# Side-chain replacements in a minibinder against a Bacillales TetR-family transcriptional regulator

Target sequence: MKEKITTQSIILFEKKGFSQTSIQDIVDVLEVTKGTFYYYFSSKEQLLMDIHSDYITNLLERQQLILDNQNLSQKEKLSRTIRLLVTDIADKGPSARVFFREVRHLANENIENIKKKRDQFRLNIEKTVNEGVQQGEFRKGLRTDMITFGILGITNWSYQWYKPDGEISIDELVEIYVDMILKGIEQ

Starting binder sequence: HDDFDDDFREFAYFFAQILSRYLNSGDPSPKTEKILMQALAFFFAFFDEDGDFTLEDVLEFLRRFR

The site is a largely helical, hydrophobic surface that includes target residues M146, F149, G150, I154, W157, W161, I176, Y177 and M180, bordered by the charged R143, E167, E172, D179 and K183. The 66-residue binder covers it with helices 1 and 2. Residues numbered 100 or higher always belong to the target, and the others named here to the binder.

All structures and changes in binding described here are a computational model's predictions rather than experimental observations. Each variant is made from, and compared with, the best design so far.

## F to A at position 14, Q to M at position 38

This pair is predicted to be deleterious. Binder F14 lies against target L142, M146 and I147, whereas alanine only grazes M146. M38 gains packing on W161, but the lost aromatic surface probably outweighs it.

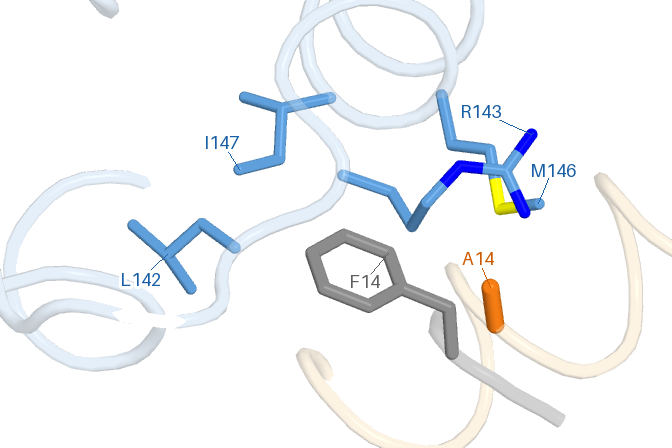
F to A at position 14 near L142, R143, M146 and I147, with the old side chain gray, the new one orange and target residues blue. Only one of the repeated predictions is pictured each time, with dashes for its possible hydrogen bonds; only those that persist from model to model count as bonds in the text.

## F to R at position 42

By the model, this variant is less likely to bind. Binder F42 rests on target W161, while the arginine variant cannot be placed reliably. Losing an aromatic pairing is a plausible cause.

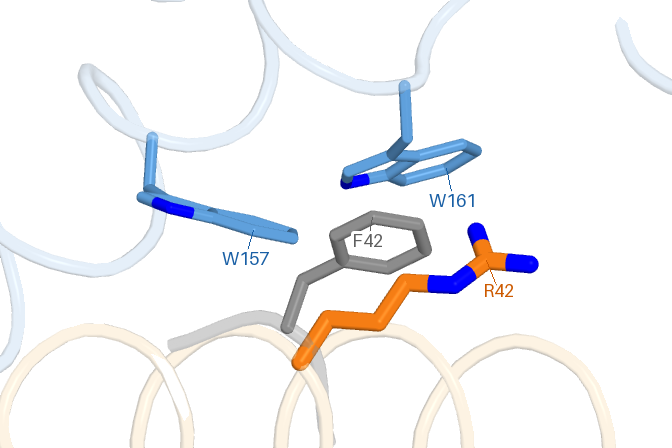
F to R at position 42, beside target W157 and W161.

## F to I at position 11, I to Y at position 35

Together, these replacements are predicted to be deleterious. Binder I11 keeps target F149 but loses the ring's contacts with M146 and G150. Y35 gives up I176, reaching W161 and hydrogen bonding to E167 instead. Either loss of nonpolar packing could be responsible.

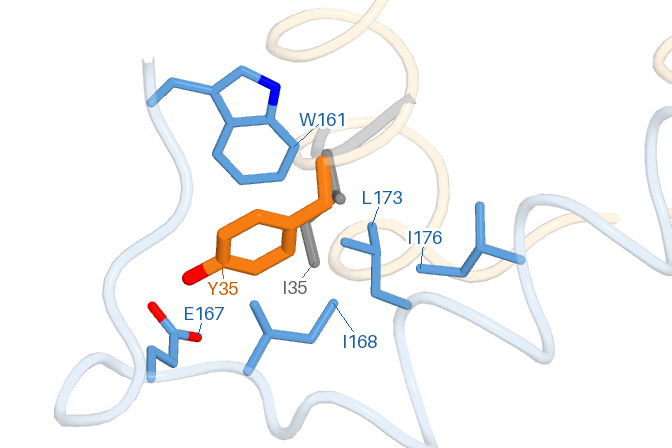
I to Y at position 35, among target W161, E167, I168 and I176.

## F to E at position 42

Glutamate makes binding less likely in the model. As with arginine, no dependable pose emerges, suggesting that the surface around target W161 suits a ring better than a charge of either sign.

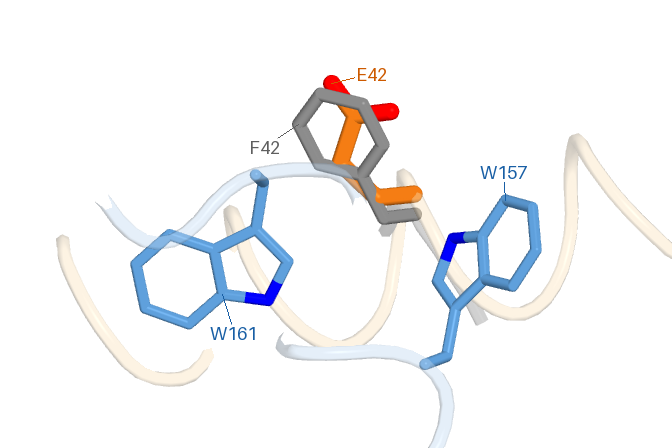
F to E at position 42, beside target W157 and W161.

## T to M at position 32

This replacement is predicted to be strongly deleterious. Binder T32 sits against target I176. A longer side chain may not fit there, though the new pose is too uncertain to show a clash.

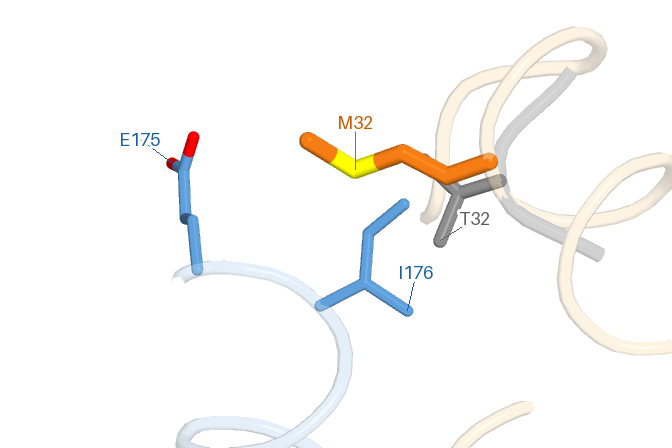
T to M at position 32, near target E175 and I176.

## F to W at position 14

The model rates this variant less likely to bind. Binder W14 retains target M146 but trades L142 and I147 for R143. The larger ring may fit the hydrophobic patch poorly, despite contacts gained elsewhere.

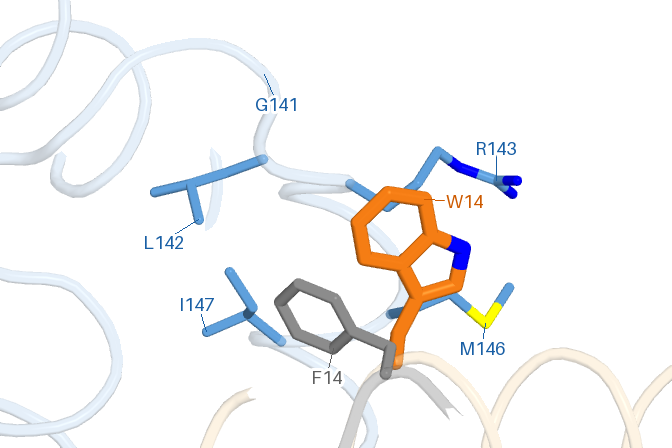
F to W at position 14, with target L142, R143, M146 and I147.

## E to R at position 60, F to Y at position 61

The pair is predicted to be neutral, and the starting design stays. Both positions lie in binder helix 3 and lack steady target contacts before and after, which fits the outcome.

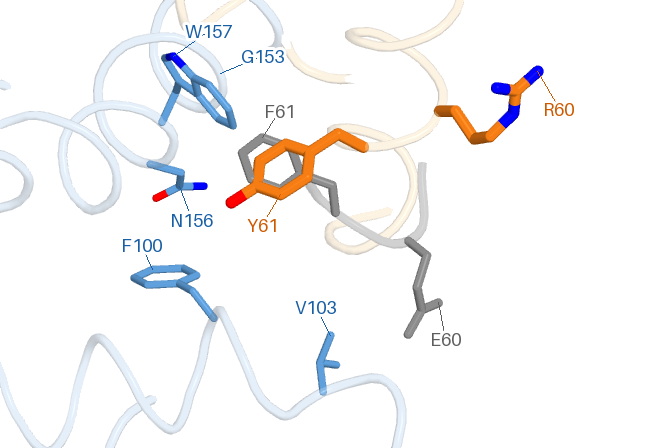
E to R at position 60 and F to Y at position 61, with target F100, V103, N156 and W157.

## F to Y at position 14, D to S at position 27

This combination is predicted to be beneficial and becomes the best design so far. Binder Y14 keeps the old contact with target M146, packs against R143 and hydrogen bonds to its backbone, which a phenylalanine ring cannot do. Loop position 27 has no steady contact in either form. The new bond is an attractive explanation, but neither replacement is tested alone.

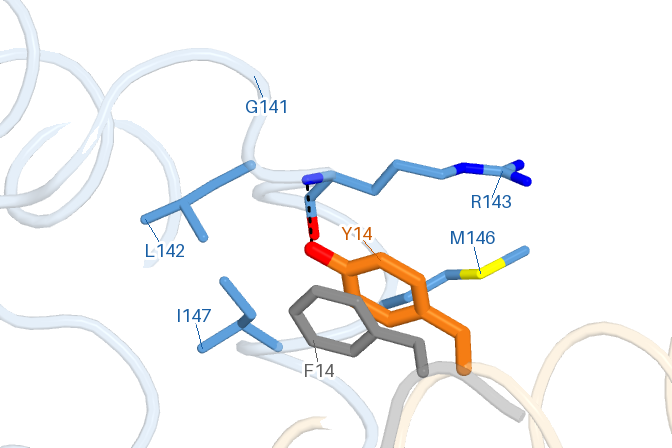
F to Y at position 14, with target L142, R143, M146 and I147.

## F to Y at position 11

Here the added hydroxyl is predicted to be deleterious. The binder's ring still meets target M146 and F149 but loses G150. Glycine lets a ring approach the helix closely, and that spot may accommodate a polar group poorly.

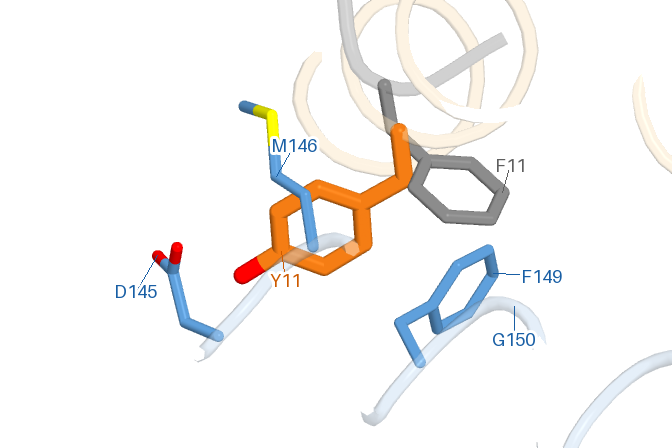
F to Y at position 11, near target M146, F149 and G150.

## Y to W at position 22

The variant is less likely to bind, by the model. Binder W22 preserves tyrosine's packing against target D179, M180 and K183 and adds a hydrogen bond to D179. These contacts do not explain the decline.

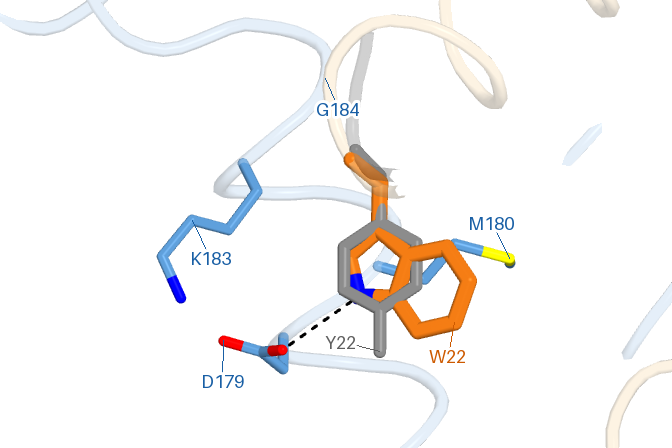
Y to W at position 22, beside target D179, M180 and K183.

## Y to W at position 22, F to R at position 42

The predicted effect is deleterious. Binder W22 again bonds to target D179, and R42 lies against W157, as F42 does in the best design so far. Salt bridges from binder K31 to E172 and K34 to E167 disappear, possibly because helix 2 sits differently.

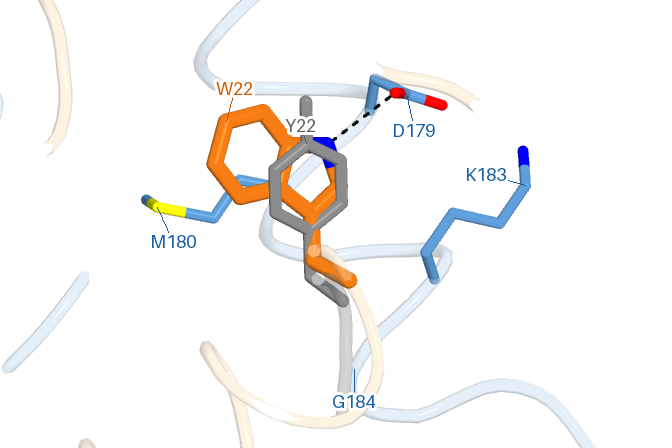
Y to W at position 22 in the paired variant, with target D179, M180 and K183.

## F to A at position 46

Alanine is predicted to be beneficial and is carried forward. Binder F46 touches target W157 in the starting design but has no steady contact by this stage, whereas A46 does pack there. Binder F15 and L36 regain M180, and L36 regains Y177, although the K31 and K34 salt bridges are lost. Removing bulk may let the hydrophobic face settle more closely.

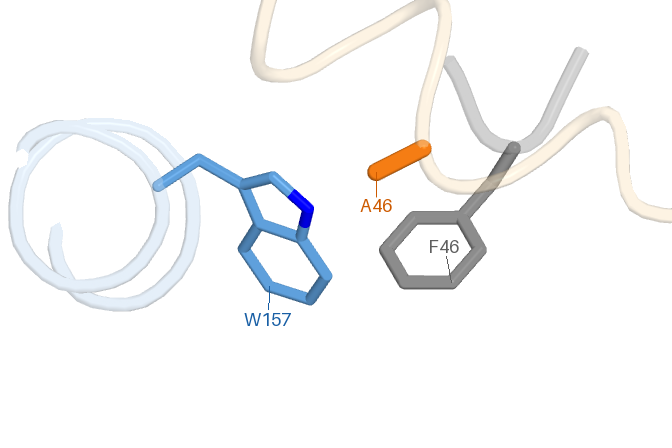
F to A at position 46 near target W157, with the old binder laid onto the new pose.

## F to W at position 15

Binding becomes less likely in the model. Binder W15 keeps target G150 and I181 but exchanges M180 for I147. The bigger ring may be awkward in this central position.

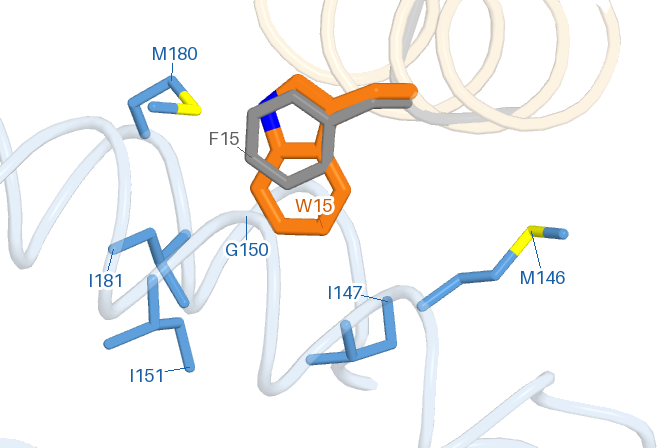
F to W at position 15, among target I147, G150, M180 and I181.

## Y to E at position 14, T to W at position 32

This pair is predicted to be strongly deleterious, and its pose is unreliable. Glutamate removes the binder ring that lies along target R143 and M146, while tryptophan adds bulk where threonine meets I176. Crowding would agree with the methionine result at position 32, but both replacements may contribute.

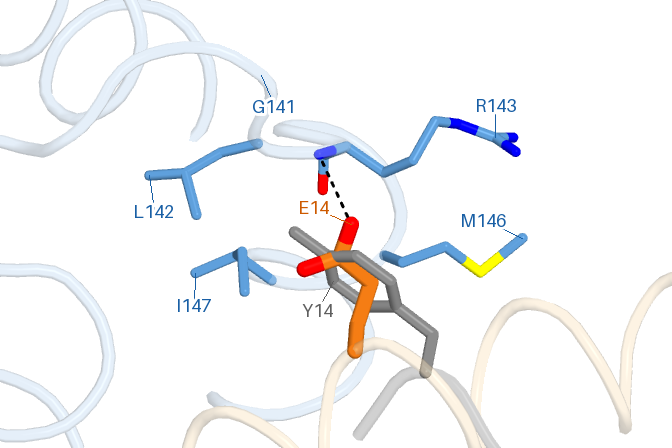
Y to E at position 14, with target R143, M146 and I147.

## A to S at position 39

Serine is predicted to be neutral and is not kept. Like alanine, binder S39 nestles among target I154, W161 and Y177, and it adds a hydrogen bond to Y177. That bond may only repay the cost of burying a hydroxyl.

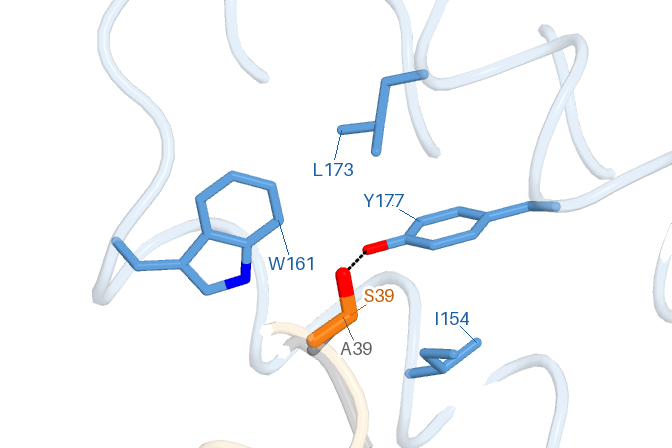
A to S at position 39, among target I154, W161 and Y177.

## E to Q at position 10, I to L at position 35

By the model, this variant is less likely to bind. Uncharged binder Q10 loses the salt bridge to target R143 and only brushes M146. L35 keeps I168 and I176 and adds W161, but binder K31 loses its bond to the E167 backbone. The missing polar links are plausible causes, though the replacements cannot be separated.

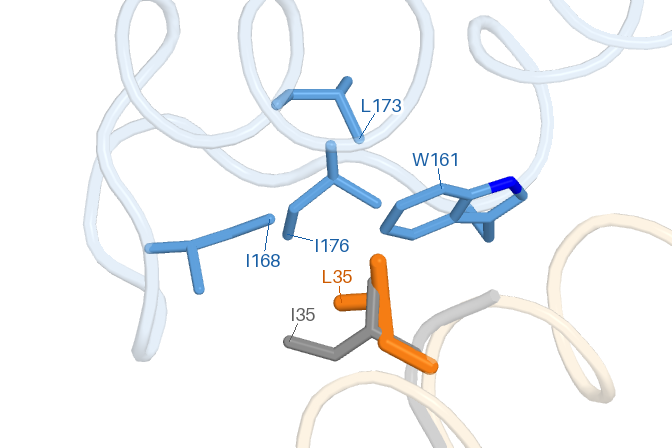
I to L at position 35, among target W161, I168 and I176.

## Y to W at position 22, K to R at position 31

The two replacements are predicted to be beneficial together, and both are kept. Binder R31 retains lysine's bond to the target E167 backbone and restores a salt bridge to E172, a double role suited to its broad guanidinium group. W22 keeps tyrosine's packing, and both it and binder S27 hydrogen bond to D179. Since W22 alone fares worse in an earlier design, R31 may drive the gain, but the intervening A46 could also matter.

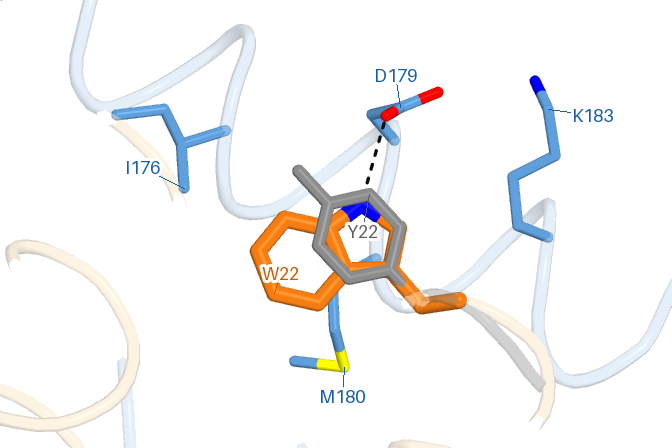
Y to W at position 22, with target I176, D179, M180 and K183.

## F to W at position 15, R to E at position 64

The model predicts this pair to be deleterious. Binder W15 keeps phenylalanine's partners and adds target I147 and a hydrogen bond to the M146 backbone, while binder F8 loses F149. Position 64 has no steady contact either way. The contacts offer no clear explanation, though both variants with W15 fare worse.

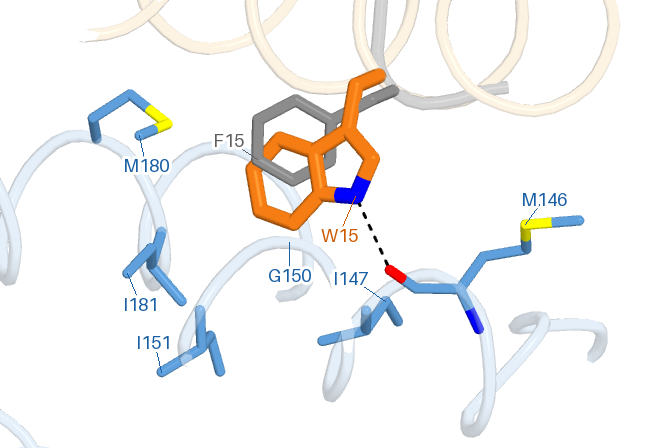
F to W at position 15, with target M146, I147, G150, M180 and I181.

## The resulting design and what the target favors

The best design overall is: HDDFDDDFREFAYYFAQILSRWLNSGSPSPRTEKILMQALAFFFAAFDEDGDFTLEDVLEFLRRFR

It carries Y14, W22, S27, R31 and A46. By the model, it is far more likely to bind than the starting design, and its interface is predicted with confidence.

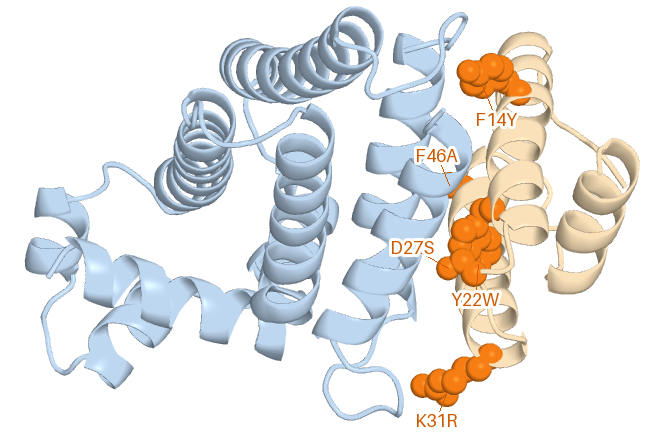
The final complex, with the target pale blue, the binder pale orange and side chains that differ from the start as orange spheres.

The predictions favor a closely fitted hydrophobic face on two binder helices. On helix 1, phenylalanines at 11 and 15 cover the surface around target G150. On helix 2, I35, L36 and F43 supply nonpolar packing and F42 meets target W161, while small residues suit position 32 against I176, 39 against Y177 and 46 against W157.

Around that face, the favored design has polar links from binder E10 and Y14 to target R143, from W22 and S27 to D179, and from R31 to E167 and E172, although the support for these comes from paired replacements.

The predictions argue against bulk at binder position 32, charge at 42, tryptophan at 14 or 15, tyrosine at 11 and, less directly, losing the ring at 11 or 14. An extra hydrogen bond does not by itself ensure better predicted binding.